Interviewer: What surface does this nanobody cover on its target, the UPF0122 protein SAMN02745227_00179 from Proteinivoraceae?

The target sequence: MLEKITHLNELFDIYGQLLTTKQKRIFELYYHEDLSLGEIAEEEEISRQAVYDTLKRVAHLLENYERVLQIQKQKKENYELIRKMELAIEKKDFNGIKGLLEILKENMR

The starting nanobody: DVQLQESGGGLVQAGGSLRLSCAASGSFSSFFVTGWWRQAPGKEREFVARILGGEFIRLADSVKGRFTISIDSAENTLALQMNRLKPEDTAVYYCFAAENSIYWGQGTQVTVSS

Predicted structure:
């Protein structure tokens, strides 16, 4: 549950710009404002089922955007490279640091 | 809506090179993300390469060191330079661009013979 919510929020931070205004609003009310489906339905003047369907569709869209565009995947790989460089610094492994830095520079090139 | 059209596909021998090009009704420099996917016969589509914000490149592991992706701002085209081609690179290559949605081209066939 928490892992799924964290994951969807990360995707929303990246891909929210690809959602319609209504989709973005409903996502925010549910995940950021912690409104119930019923509260959102009243606020947006739609049925509870329509809120649920919208949230389900938005989750699917966000996952599909990541499958195609792979922005979160690259961010995670870059964070892992940074972590490895931090460990190499601790060990004074300067050749290791140079190698990891070249990979990170290529990811940014 | 953004309209995309690929070109440059064809038949090439293993070890050879091809340059794919993609033209768009919008500006490649302004797209959120643009890139290439491919689909081999009987297989699911596979990520090849993309450029994020016109600057940040990601290549699939299977093509790193062999393929280069770039935007030609003067021609307003997205290019995929494919070198040292292998039979396993045989596929239909699809250009895509993301702005307010993901838009796809029709695809161009690349066939690599041994």
């Amino acid at each position: 549950m928490l892992e799924k919510i964290t994951h969807l929020n990360e995707l929303f931070d990246i891909y929210g710009q690809l959602l319609t205004t209504k989709q973005k609003r409903i996502f925010e009310l549910y995940y950021h404002e912690d409104l119930s489906l019923g509260e959102i339905a009243e606020e947006e003047e739609i049925s509870r089922q329509a809120v649920y369907d919208t949230l389900k569709r938005v989750a699917h869209l966000l996952e599909n955007y990541e499958r195609v565009l792979q922005i979160q995947k690259q961010k995670k790989e870059n964070y892992e490279l940074i972590r490895k460089m931090e460990l190499a610094i601790e060990k004074k492994d300067f050749n290791g640091i140079k190698g990891l830095l070249e990979i990170l520079k290529e990811n940014m090139r | 809506d953004v309209q995309l059209q690929e070109s440059g596909g064809g038949l090439v021998q293993a070890g050879g090179s091809l340059r794919l090009s993609c033209a768009a009704s919008g500006s490649f420099s302004s797209f959120f993300v643009t890139g290439w996917w491919r689909q081999a016969p009987g297989k699911e589509r596979e990520f090849v390469a993309r450029i994020l914000g016109g600057e940040f490149i990601r290549l699939a592991d299977s093509v790193k060191g062999r393929f280069t992706i770039s935007i030609d701002s003067a021609e307003n085209t997205l290019a995929l330079q494919m070198n040292r081609l292998k039979p396993e690179d045989t596929a239909v290559y699809y250009c895509f661009a993301a702005e307010n949605s993901i838009y796809w081209g029709q695809g161009t066939q690349v066939t690599v013979s041994s």

Designer: It covers a largely nonpolar, mostly helical patch formed by the target's Tyr15, Leu18, Tyr65, Val68, Leu69 and Ile71, with polar Gln70, Gln74 and Glu77 alongside. All three CDR loops and part of the framework reach it. Every structure and outcome here reflects how a prediction model sees the interface, and none is a laboratory measurement.

Numbering is sequential along each chain, not by an antibody scheme. Each trial mutates the binder and is compared with the reference, the best design so far.

Interviewer: The first trial is F32H+R50Y+L52S+A98P. How does it fare?

Designer: It ranks far worse. In the reference, the binder's Phe32, Leu52 and Ala98 rest against the nonpolar patch, while Arg50 hydrogen-bonds to the backbone of the target's Leu69 and Gln70. The variant has no reliable predicted placement, and no single mutation can be blamed.

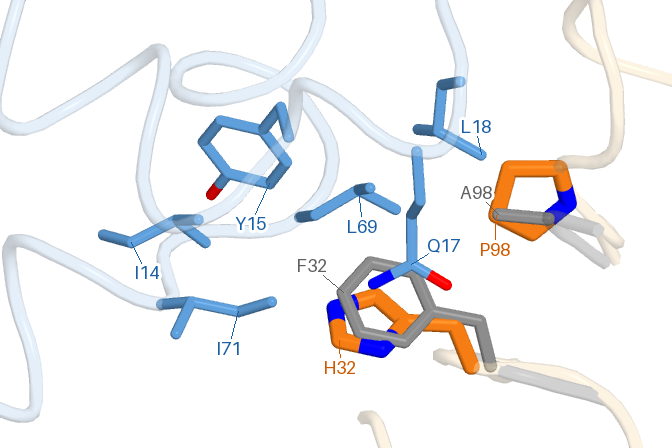
F32H and A98P laid onto the earlier pose near Tyr15, Leu18, Leu69 and Ile71, with old side chains gray, new ones orange and target residues blue. Throughout, dashed lines are the polar contacts of just the one model drawn; the text counts only contacts that most of the models share.

Interviewer: And R50Y alone, in CDR2?

Designer: That also scores far below the reference, with no dependable pose. Arginine is long and flexible and offers several donors to backbone carbonyls. A rigid tyrosine probably cannot reproduce its bonds to the target's Leu69 and Gln70.

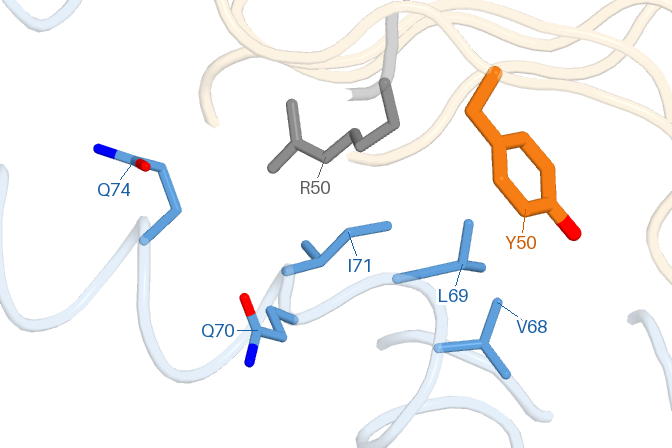
R50Y beside the target's Leu69, Gln70 and Gln74.

Interviewer: What about R50W?

Designer: It underperforms badly in silico, and the model cannot place it with confidence. Tryptophan has an NH donor, but fixed in a bulky ring, so it may be unable to reach the target backbone as arginine does.

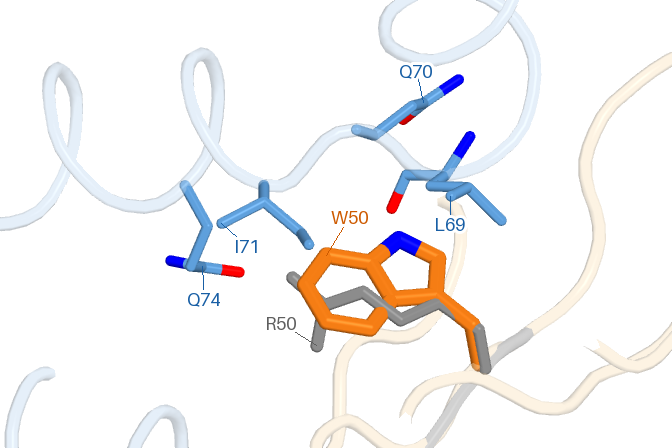
R50W laid onto the earlier pose, near the target's Leu69, Gln70 and Gln74.

Interviewer: How does V33W do in CDR1?

Designer: It ranks about level. Val33 touches the target's Leu69, and tryptophan extends to Tyr15, Gln17, Leu18 and Ile71 as well. Meanwhile the binder's Phe32 loses Tyr15, Gln17 and Leu18. The new ring seems to take over its neighbor's job, and new hydrogen bonds elsewhere bring no net benefit.

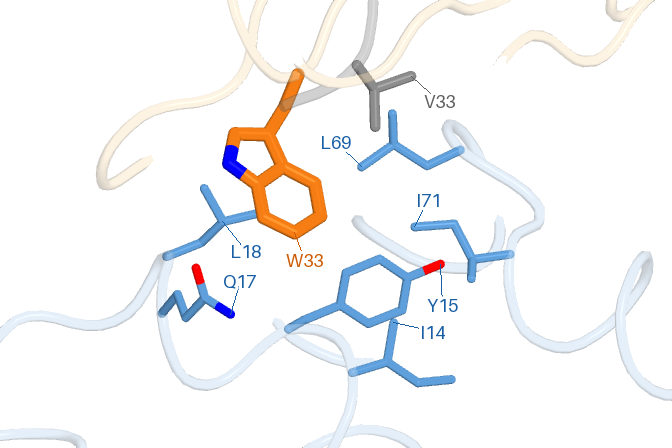
V33W with the target's Tyr15, Gln17, Leu18, Leu69 and Ile71.

Interviewer: What does F96Y do, at the base of CDR3?

Designer: It falls far below the reference. Phe96 lies against the target's Val68 and Leu69, whereas the tyrosine variant finds no trustworthy pose. The only addition is a hydroxyl, which may be crowded or lack a polar partner in these greasy surroundings.

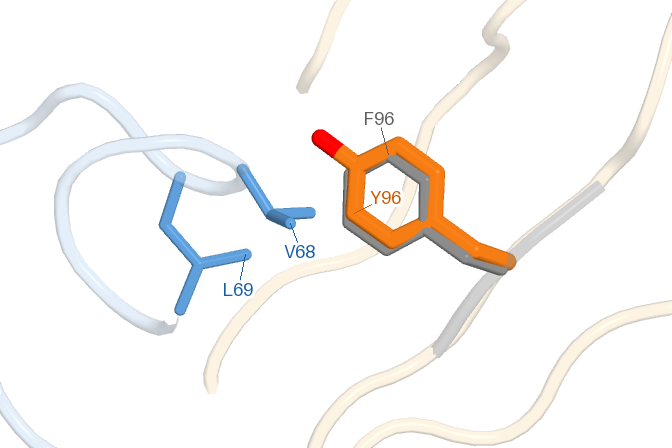
F96Y next to the target's Val68 and Leu69.

Interviewer: And R50S?

Designer: Serine ranks far worse, leaving the complex unresolved. Since a small residue fares as poorly as the aromatics, bulk alone cannot be the explanation. More likely, all of them lack arginine's ability to reach and bond with the backbone at the target's Leu69 and Gln70.

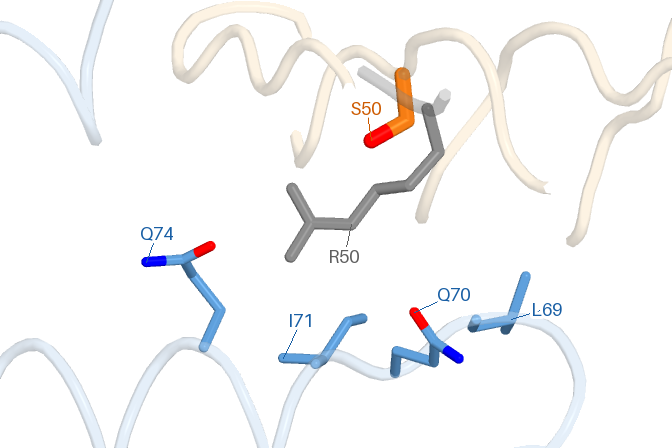
R50S near the target's Leu69, Gln70 and Gln74.

Interviewer: How about I57K, further along CDR2?

Designer: The score is essentially unchanged. Lysine leans on the target's terminal Arg109 just as isoleucine does, though the binder's Trp37 loses touch with the target's Arg67. Tolerating a positive charge beside arginine suggests a loose, exposed contact.

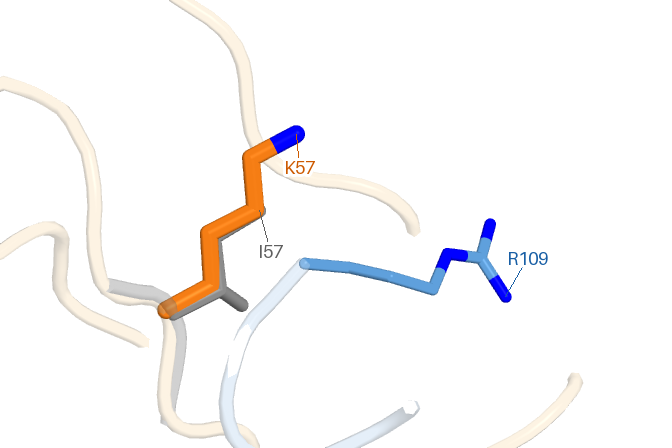
I57K beside the target's Arg109.

Interviewer: What comes of R50S+E55D+R58L+N100M?

Designer: It underperforms by a wide margin, without a credible pose. The binder's Glu55 and Asn100 only graze the target, but Arg58 hydrogen-bonds to the target's Gln70 and Gln74 and forms a salt bridge with Glu77, which leucine cannot do. Still, R50S alone causes a large drop, so the cost of the other mutations is unknown.

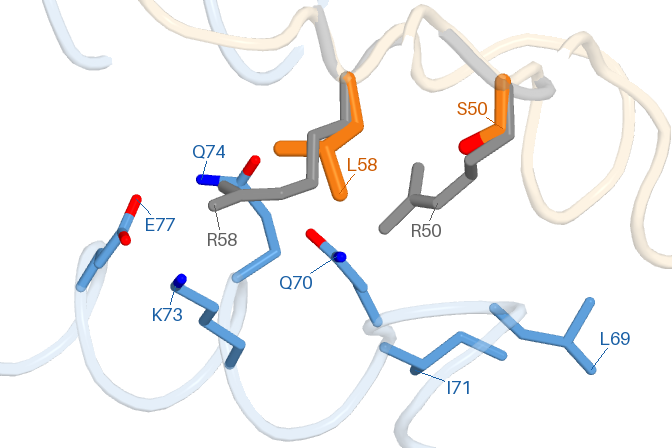
R58L and R50S laid onto the earlier pose, near the target's Leu69, Gln70, Gln74 and Glu77.

Interviewer: Where does V33A land?

Designer: It outperforms the reference in silico and replaces it. Alanine still touches the target's Leu69, and now the binder's Phe32 does too. Arg50 trades its bond to the target's Gln70 backbone for one to Gln74, while Arg58 gives up its Gln74 bond and its packing against Lys73. Perhaps the smaller side chain lets CDR1 settle around Leu69, where tryptophan merely redistributes contacts.

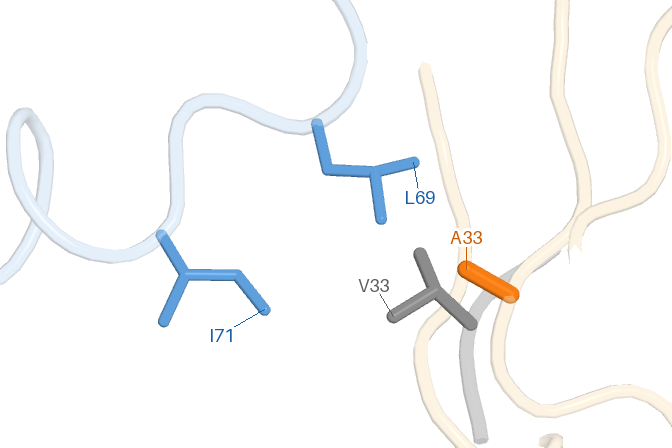
V33A with the target's Leu69 and Ile71.

Interviewer: With Ala33 carried forward, what does S101G do in CDR3?

Designer: It scores on a par with the reference. Serine only brushes the target's Tyr65, while glycine hydrogen-bonds to it through its own backbone. That bond is not enough to lift the design, so Ser101 stays.

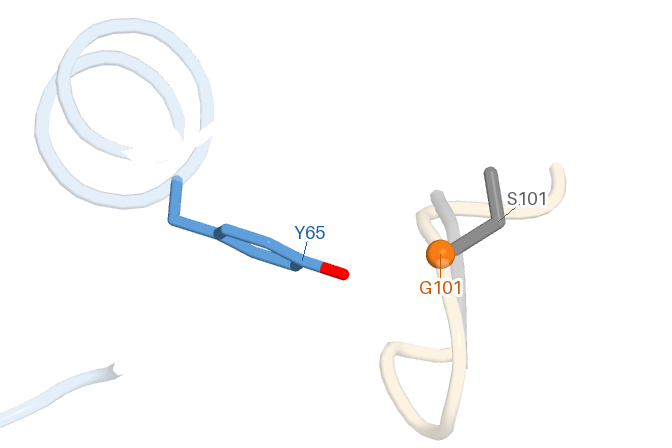
S101G beside the target's Tyr65.

Interviewer: And F32Y+A33Q+F56L+N100P?

Designer: That set ranks far worse, and its placement is uncertain. It puts polar groups at binder positions 32 and 33, which face the target's Leu69. Proline also lacks a backbone NH and could disrupt the backbone bond from the binder's Asn100 to the target's Tyr65. Phe56 makes only a glancing contact. These effects cannot be separated.

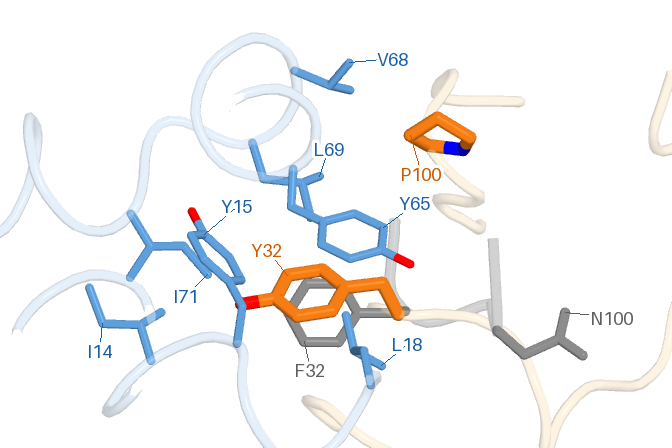
F32Y and N100P among the target's Tyr15, Leu18, Tyr65, Leu69 and Ile71.

Interviewer: How does S101Y compare?

Designer: It ranks about the same. Tyrosine skims the target's Arg57 as well as Tyr65, but settles against neither. With glycine also neutral, this side chain appears to contribute little.

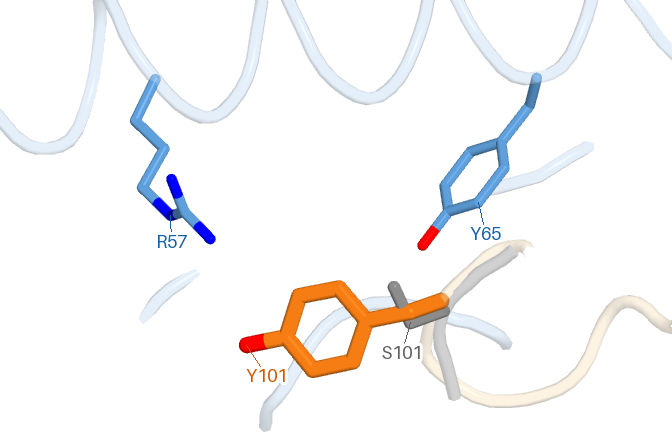
S101Y near the target's Arg57 and Tyr65.

Interviewer: What happens with A98Q, also in CDR3?

Designer: It scores far below the reference. Ala98 sits against the target's Leu69, and with glutamine no convincing pose emerges. A long side chain ending in an amide is probably a poor match for this nonpolar spot.

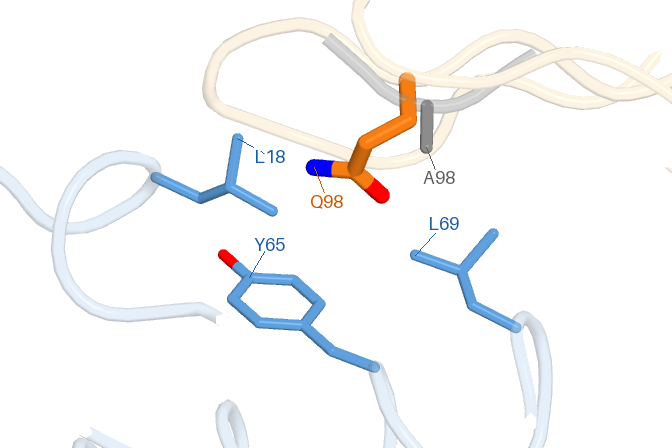
A98Q with the target's Leu18, Tyr65 and Leu69.

Interviewer: And F32L, back in CDR1?

Designer: It underperforms heavily in silico. Phe32 spans the target's Tyr15, Gln17, Leu18, Leu69 and Ile71, while leucine retains only Leu18. Being hydrophobic is apparently not enough, and a broad ring seems necessary to bridge these separate stretches of the target.

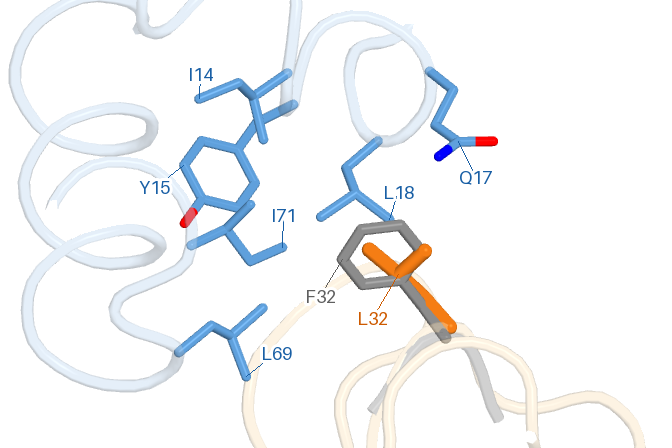
F32L facing the target's Tyr15, Gln17, Leu18, Leu69 and Ile71.

Interviewer: What about A98V?

Designer: Valine ranks better and is carried forward into the new reference. It keeps alanine's contact with the target's Leu69 and adds Leu18 and Tyr65. Together with the glutamine result, this suggests a small hydrophobic hollow that alanine underfills and a compact branched side chain suits.

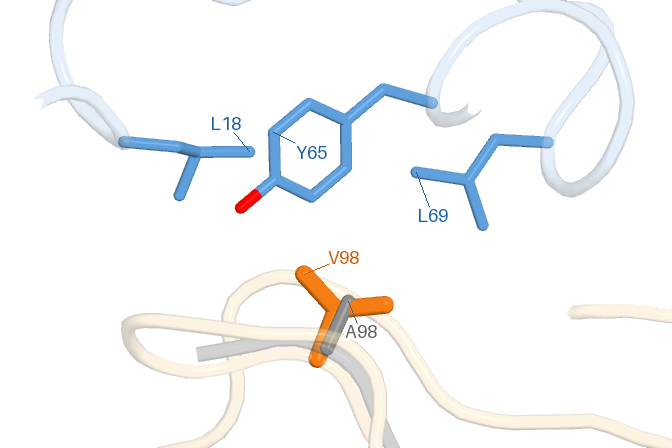
A98V among the target's Leu18, Tyr65 and Leu69.

Interviewer: With Ala33 and Val98 in place, how does N100K do?

Designer: It scores level with the reference. Asn100 lightly touches the target's Leu18 and Tyr65. Lysine lies along Leu18, hydrogen-bonds to the Gln17 backbone, and bonds to Tyr65 through its own backbone. The contacts do not explain why these additions bring no gain.

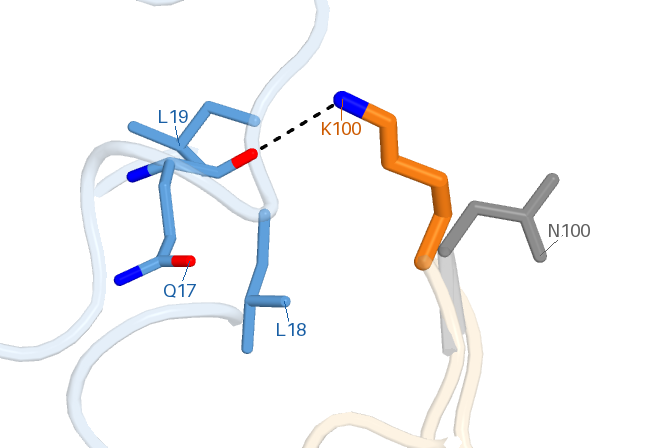
N100K beside the target's Gln17, Leu18 and Leu19.

Interviewer: And F31L, in CDR1?

Designer: The ranking hardly moves. Neither phenylalanine nor leucine keeps any lasting contact with the target here. The same swap is very costly one position along, so where a side chain points seems to matter more than which loop holds it.

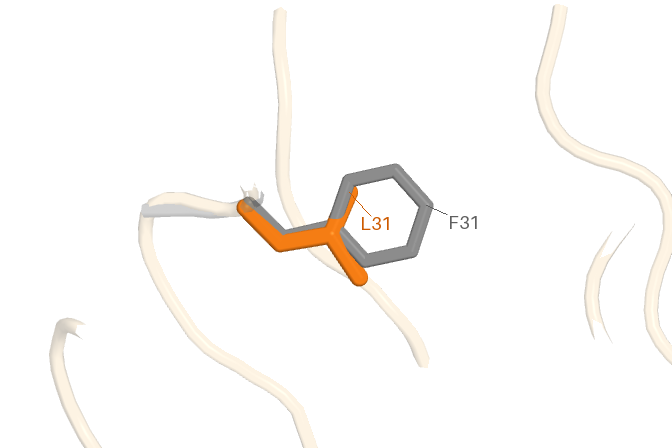
F31L, with no target residue close enough to be drawn.

Interviewer: What is the result of F31L+E55G+F56D+S101G?

Designer: It scores above the reference and takes its place, with all four mutations kept. Leu31 stays clear of the target, and Gly55, like the glutamate before it, grazes the target's Arg109. Phe56 rests on that arginine, whereas Asp56 only brushes it and Asn107. Gly101 makes its backbone bond to the target's Tyr65. Elsewhere, the binder's Arg50 gains packing against Leu69, and the Gln74 bond passes from Arg50 back to Arg58.

Aspartate may suit the nearby positive charge, though no salt bridge appears. F31L and S101G are each neutral alone, which hints at the CDR2 pair or a combined effect, but no mutation can take the credit.

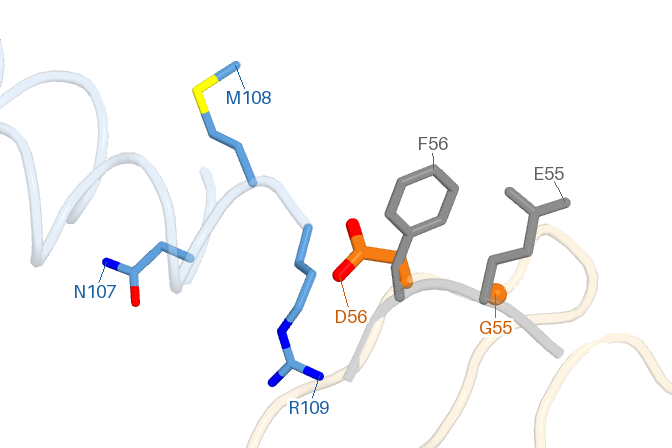
F56D and E55G near the target's Asn107, Met108 and Arg109.

Interviewer: From there, how does R50K+D56N+N100I+G101L fare?

Designer: It ranks far worse. Lys50 keeps the bond to the target's Leu69 backbone and adds one to Gln74, but lacks arginine's packing against Leu69. Asn56 remains peripheral, and Ile100 bonds to the target's Tyr65 through its backbone, while Leu101 loses that partner. The binder's Arg58 also lets go of Gln70, although Trp37 now touches it. The rearrangement around the arginines may be the cost, but no mutation is isolated.

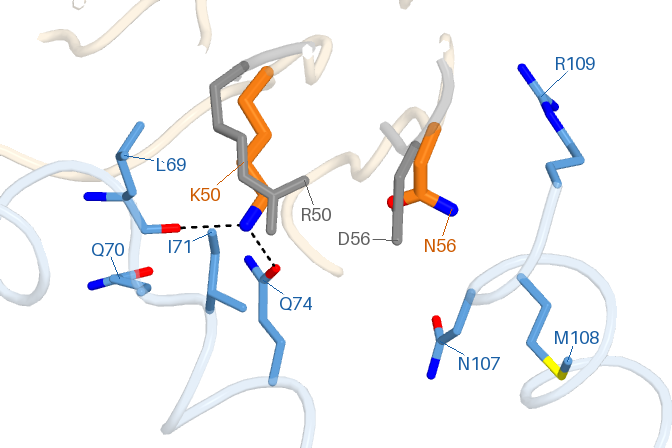
R50K and D56N with the target's Leu69, Gln70, Gln74 and Arg109.

Interviewer: Which design is best overall?

Designer: It is the one carrying F31L+V33A+E55G+F56D+A98V+S101G, which ranks far better than the start and has a confidently predicted interface.

Its sequence: DVQLQESGGGLVQAGGSLRLSCAASGSFSSLFATGWWRQAPGKEREFVARILGGGDIRLADSVKGRFTISIDSAENTLALQMNRLKPEDTAVYYCFAVENGIYWGQGTQVTVSS

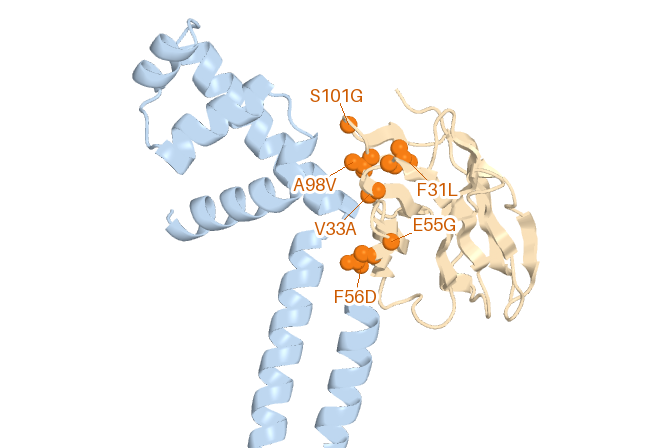
The whole final complex, with the target pale blue, the binder pale orange and side chains that differ from the start as orange spheres.

Interviewer: So what does this target want from a binder?

Designer: The predictions favor a snug nonpolar cover around the target's Val68 and Leu69. On the binder, that means a broad phenylalanine at 32, a small alanine at 33, phenylalanine at 96 and a compact valine at 98. The binder's Trp37, Phe47, Leu52, Ile102 and Trp104 complete the cover, though none is tested alone.

Beside that patch, they favor Arg50 bonding to the target's Leu69 backbone. Arg58 reaches the target's Gln70, Gln74 and Glu77 and looks worth keeping, although its own contribution is not isolated. Binder positions 31, 57, 100 and 101 tolerate the single mutations tried, and the best design has glycine at 55 and aspartate at 56.

The predictions argue against replacing Arg50, shrinking Phe32 to leucine, or adding polar groups at 96 and 98. Extra contacts alone are no guarantee either: both single mutations that improve the ranking are modest adjustments of nonpolar size next to the target's Leu69.